Biochemist: A phenylalanine on a helix near the target's C-terminus stands out at this site. The target is a bacterial phage ABA sandwich domain-containing protein, and the binder is a nanobody, numbered sequentially along its chain.

Target: MHPEIRKILSQKDIEWYGDLEDDCSARWAGLILRAEMMDDDRWWWAVSDAKNDLLEIDSSNNHDLICKTATSARTRAETAAKEYIHSFLGL

Starting nanobody: QVQLVESGGGLVQAGGSLRLSCVVSGSGVRILMGGWYRQAPGKQRELVAAILPDDIGLYVDSVKGRFTISKDNAKKTVYLQMNSLKPEDTADYFCNLPIYQNSIRQVWGQGTQVTVSS

Predicted complex (target, then binder):
Amino acid sequence: MHPEIRKILSQKDIEWYGDLEDDCSARWAGLILRAEMMDDDRWWWAVSDAKNDLLEIDSSNNHDLICKTATSARTRAETAAKEYIHSFLGL
Amino acid sequence: QVQLVESGGGLVQAGGSLRLSCVVSGSGVRILMGGWYRQAPGKQRELVAAILPDDIGLYVDSVKGRFTISKDNAKKTVYLQMNSLKPEDTADYFCNLPIYQNSIRQVWGQGTQVTVSS
């Protein structure tokens, strides 16, 4: 990730709402981030486009590694959202 | 075929204002987000401002409070309002927009020169 783009994106905080240990969401940069506990020690996460019929951009379903904690799931969702936005900024 | 055309540059006195426009041509084009960039002689191209999918503008520190990025999808245009211009803002200004047309692609314009005299 280009350092200047990382810096400018950091101006916008990601705030999670809901039950942070069960089912939570964030709205950031026009995206919706979700993190949801499926079973003990197994978390699902997703990023979708809020303006485009919730089109899935990425999710834990696209990756082999299972998130075992709420924090891991939120971190993976945040990383995916930032990479999506970064991919559209030229440099 | 998608093209970007920047306009609105020119020569202006320090403290003055300019409004840059970046018009997207082509059918079926939707502006998702975008950025304005500048390149001064002998320097690398740098980001100036970005507009996010939620229409929020983000700015580098050197232009914060002076420049405003906006977009108008009905006109297929991204703007940069530049106020309180300084000689240090002298550069060639470029827009870059990811364009959704079956897939997302990066498109650059040709640039528009801004010269700020003291």

Structural biologist: That residue is the target's Phe88. All structures and binding effects here are computed estimates that would need testing in the laboratory.

Biochemist: The first round is R30D in CDR1, where the binder's Arg30 only grazes the target's Lys51 and Asn52. What does reversing the charge do?

Structural biologist: Predicted binding is essentially unchanged, so the starting design remains the current lead. Asp30 makes no lasting contact, and the arginine probably contributes little in this pose.

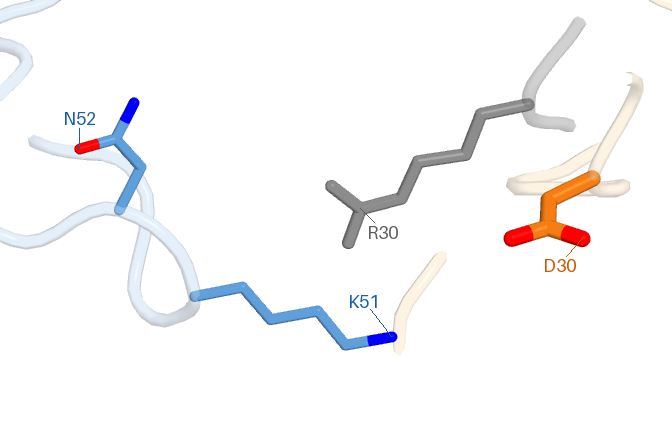
R30D near the target's Lys51 and Asn52, with the old side chain gray, the new one orange and target residues blue. Throughout, dashed lines are the polar contacts of just the one model drawn; the discussion ignores those that don't recur across predictions.

Biochemist: What about A50E in CDR2? The binder's Ala50 rests against the target's Leu89.

Structural biologist: It is predicted to destabilize the complex severely. No reliable pose emerges, perhaps because a larger, charged side chain fits poorly against this hydrophobic surface.

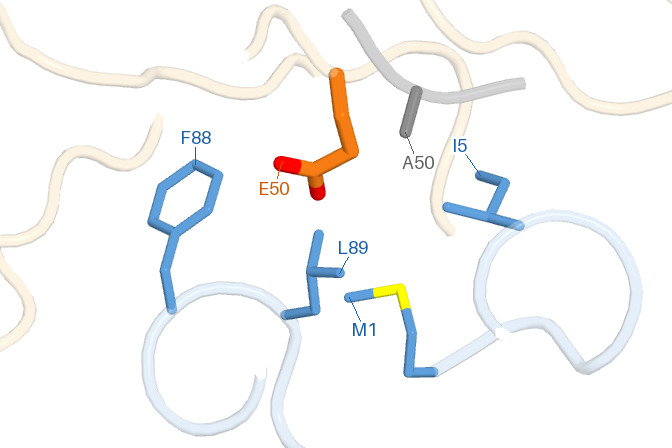
A50E with the target's Ile5, Phe88 and Leu89.

Biochemist: In CDR3, I104N replaces an isoleucine that touches the target's Phe88.

Structural biologist: The design is predicted to bind about as well, and the edit is left behind. Asn104 loses the contact, while the binder's Asp54 gains a backbone hydrogen bond to the target's Ala29. The isoleucine seems dispensable here.

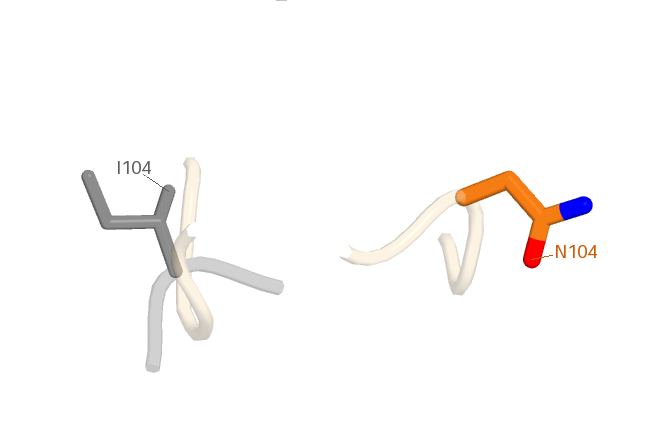
I104N, with the old binder laid onto the new pose and no target residue close enough to draw.

Biochemist: And R30P, at the arginine skimming the target's Lys51 and Asn52?

Structural biologist: That is predicted to improve binding and gives us a new lead. Pro30 sits against Asn52, and the binder's Leu32 now meets the target's Asp49 and Tyr84. Proline restricts the backbone, which may help settle CDR1 onto the surface.

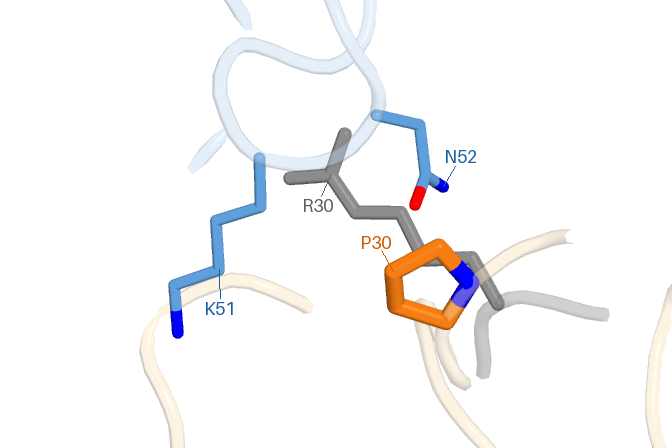
R30P near the target's Lys51 and Asn52, with the old binder laid onto the new pose.

Biochemist: With Pro30 in place, Q106V changes a CDR3 glutamine lying against the target's Phe88.

Structural biologist: The valine is predicted to stabilize the complex, so it joins the current lead. It touches the same ring, and the contacts alone don't explain the gain.

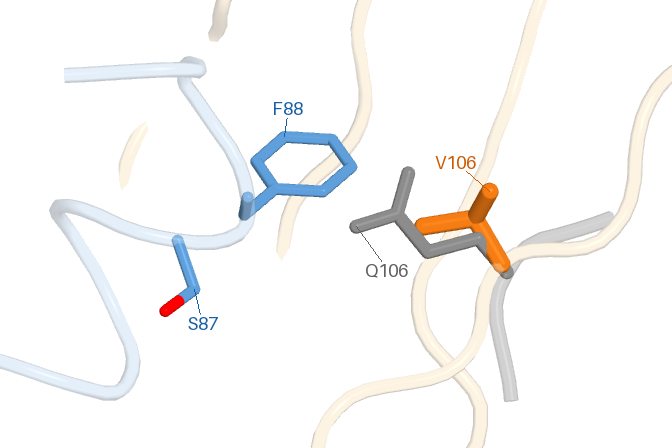
Q106V beside the target's Ser87 and Phe88.

Biochemist: The binder's Leu97, also in CDR3, just brushes that ring. How does L97F fare?

Structural biologist: It is predicted to bind worse, and leucine stays. Phe97 hardly reaches Phe88 either, so the extra bulk apparently brings no useful packing.

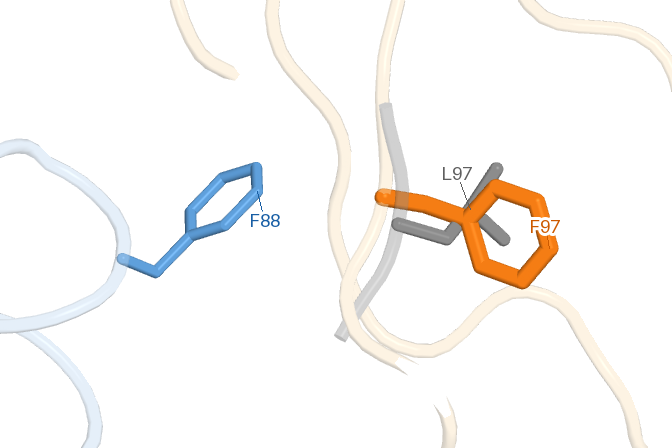
L97F near the target's Phe88.

Biochemist: V29L lengthens a CDR1 side chain that contacts the target's Asn52.

Structural biologist: Predicted binding holds level, and the current lead keeps valine. Leu29 touches the target's Leu55 instead, seemingly an even trade.

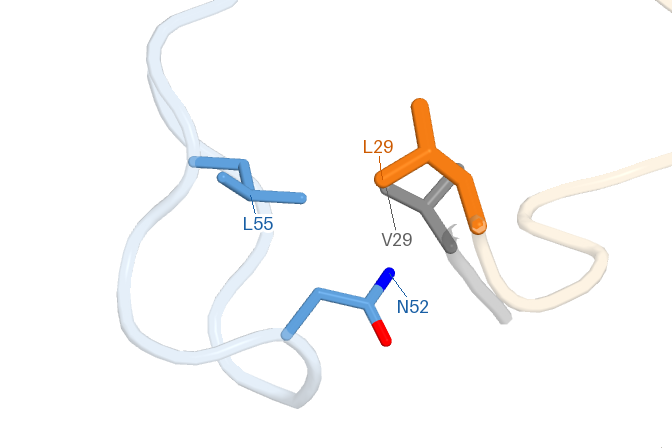
V29L with the target's Asn52 and Leu55.

Biochemist: In CDR2, the binder's Leu58 lies on the target's Ile5 and Ile8. What happens with L58Y?

Structural biologist: The edit is predicted to impair binding sharply. Tyr58 keeps both contacts and adds the target's Leu9, but the binder's Pro53 leaves the target's Ala29, and Asp54 loses its salt bridge to the target's Lys12. The ring may push the loop out of position.

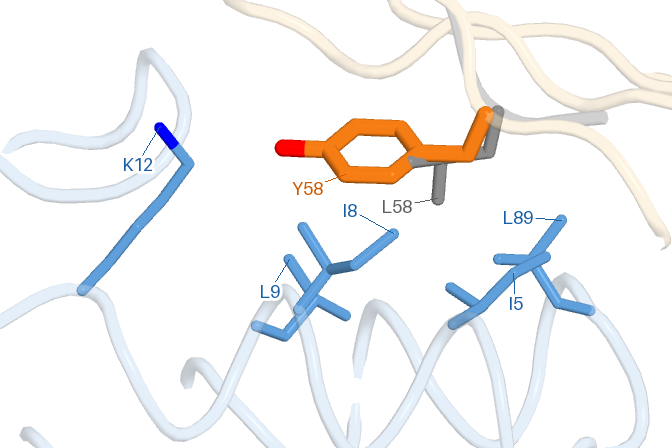
L58Y among the target's Ile5, Ile8, Leu9, Lys12 and Leu89.

Biochemist: Next door, Y59W replaces a tyrosine in only glancing contact with the target's Glu4 and Ile5.

Structural biologist: That design is predicted to bind much worse. Trp59 merely skims the target's His2 and Glu4, and the binder's Pro53 and Asn96 lose contact with the target's Ala29 and Phe88, respectively. The larger ring may disturb how the nanobody sits.

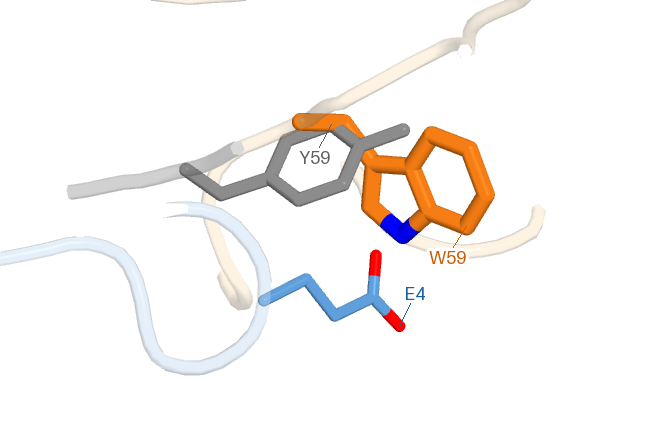
Y59W near the target's Glu4.

Biochemist: And shrinking that same lightly touching tyrosine with Y59S?

Structural biologist: Serine is predicted to impair binding too, though less drastically. It has no persistent target contact. Since both replacements lose ground, Tyr59 may help support the binder's own shape, and it stays.

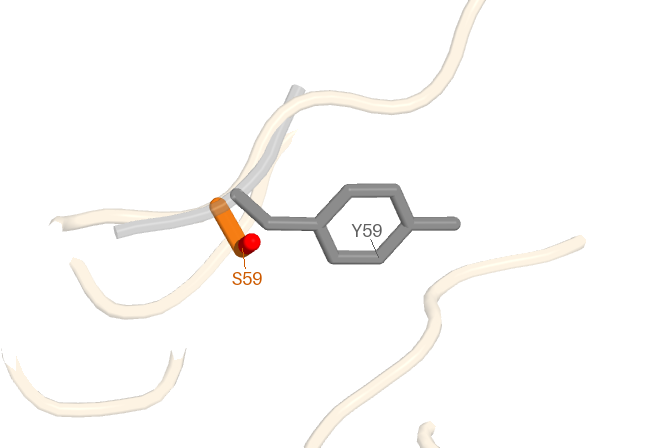
Y59S, with no target residue close enough to draw.

Biochemist: This round pairs P30A with L58F. The binder's Pro30 touches the target's Asn52, and Leu58 its Ile5 and Ile8.

Structural biologist: Together they are predicted to destabilize the complex greatly. Both new residues keep those contacts, while the binder's Asn96 comes off the target's Phe88. An aromatic at 58 is suspect after the tyrosine result, but the edits can't be separated.

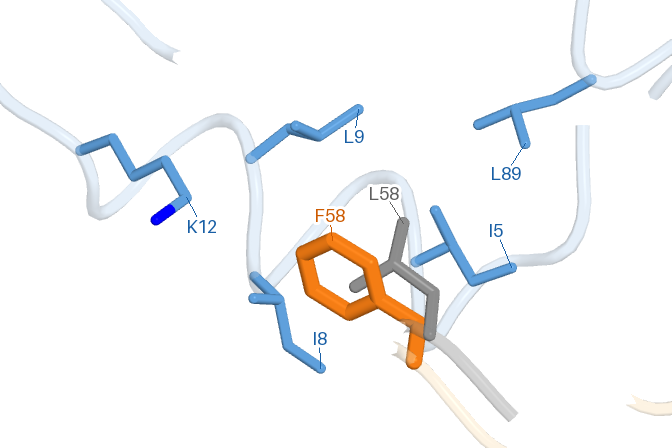
L58F among the target's Ile5, Ile8, Leu9, Lys12 and Leu89.

Biochemist: How about P53D with D54E in CDR2? Pro53 nestles against the target's Ala29, Gly30, Leu31 and Ile85. Asp54 forms a salt bridge with its Lys12 and a backbone hydrogen bond with Ala29.

Structural biologist: The pair is predicted to bind far worse, and no dependable pose is found. A charge in proline's largely nonpolar niche could be responsible, as could the longer acid at 54.

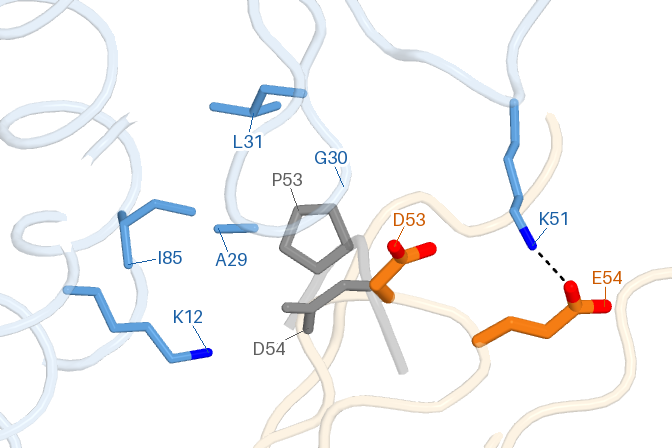
P53D and D54E with the target's Lys12, Ala29, Gly30, Leu31 and Ile85.

Biochemist: P98L changes a CDR3 proline resting on the target's Phe88.

Structural biologist: This one is predicted to bind better and is carried forward. Leu98 reaches both Tyr84 and Phe88, plausibly covering more of the aromatic surface. The binder's Leu32 shifts to the target's Asn52 and Leu55, and Asp54 gives up its salt bridge to Lys12.

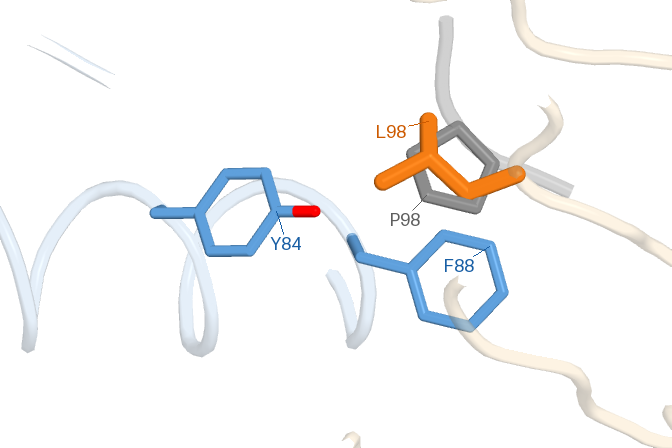
P98L against the target's Tyr84 and Phe88.

Biochemist: The binder's Asp54 now lies against the target's Ala29 and Gly30, keeping its backbone hydrogen bond. What does D54L do?

Structural biologist: It is predicted to impair binding severely, leaving no trustworthy pose. With the salt bridge already gone, I infer that aspartate's short, polar side chain suits this tight meeting of loops.

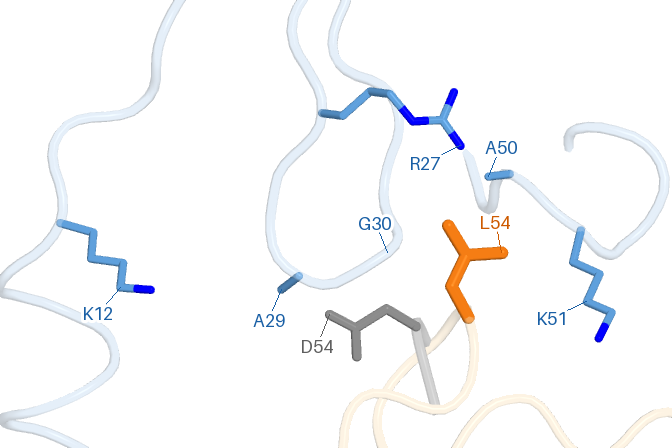
D54L with the target's Lys12, Ala29, Gly30 and Lys51.

Biochemist: Now P30R comes with V106E. In the current lead, Pro30 only grazes the target's Asn52, and Val106 has no consistent contact.

Structural biologist: The combination is predicted to stabilize the complex and becomes the current lead. Arg30 hydrogen-bonds to the backbone of Asn52 and forms a salt bridge with the target's Asp53, while Glu106 just brushes Phe88. The arginine, now better placed than at the start, is a plausible contributor, but neither edit is isolated.

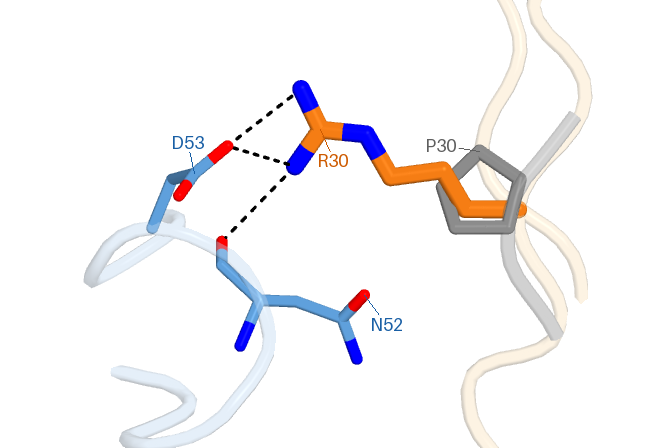
P30R with the target's Asn52 and Asp53.

Biochemist: What of A50L, where the binder's alanine now lightly touches the target's Leu89?

Structural biologist: It is predicted to bind much worse, although Leu50 does press against Leu89. Since glutamate also fares badly here, size looks like the shared problem.

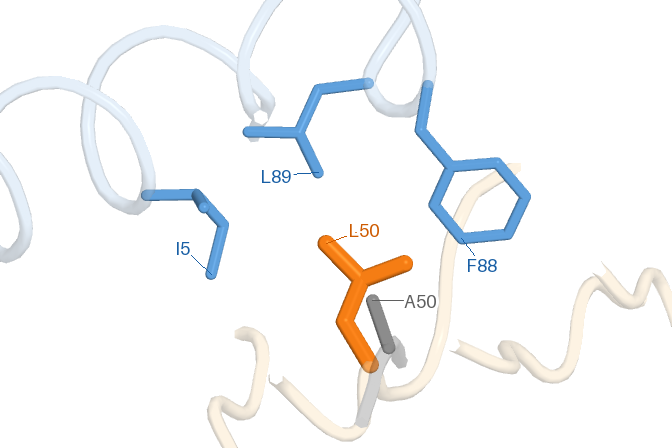
A50L with the target's Ile5, Phe88 and Leu89.

Biochemist: Which design comes out best overall?

Structural biologist: The one from the P30R and V106E round, which is predicted to bind far better than the start, with a confidently modelled interface. Because Arg30 is restored, its net edits are just P98L and Q106E.

Final nanobody: QVQLVESGGGLVQAGGSLRLSCVVSGSGVRILMGGWYRQAPGKQRELVAAILPDDIGLYVDSVKGRFTISKDNAKKTVYLQMNSLKPEDTADYFCNLLIYQNSIREVWGQGTQVTVSS

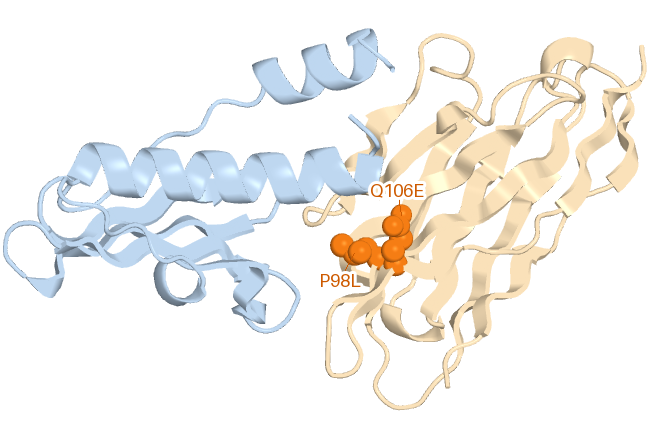
The final complex, with the target pale blue, the binder pale orange and side chains that differ from the start as orange spheres.

Biochemist: So what does this target want from a binder?

Structural biologist: The predictions favor nonpolar, aliphatic cover for its helices. The binder's Met33 and Leu98 lie on the target's Tyr84 and Phe88, Pro53 fits against Gly30, Leu31 and Ile85, and Leu58 meets Ile5 and Leu9. The binder's Leu32, Tyr100 and Ile104 gather around the target's Leu55.

At the polar edge, the favored design pairs its Arg30 with the target's Asp53 and its Asp55 with the target's Lys51, and keeps the short Asp54 beside Ala29.

On the binder, the predictions favor keeping Ala50 small, retaining Tyr59 and leaving the Pro53 and Asp54 pair intact. They argue against aromatic rings at 58 and 97, and against adding bulk simply to gain a contact.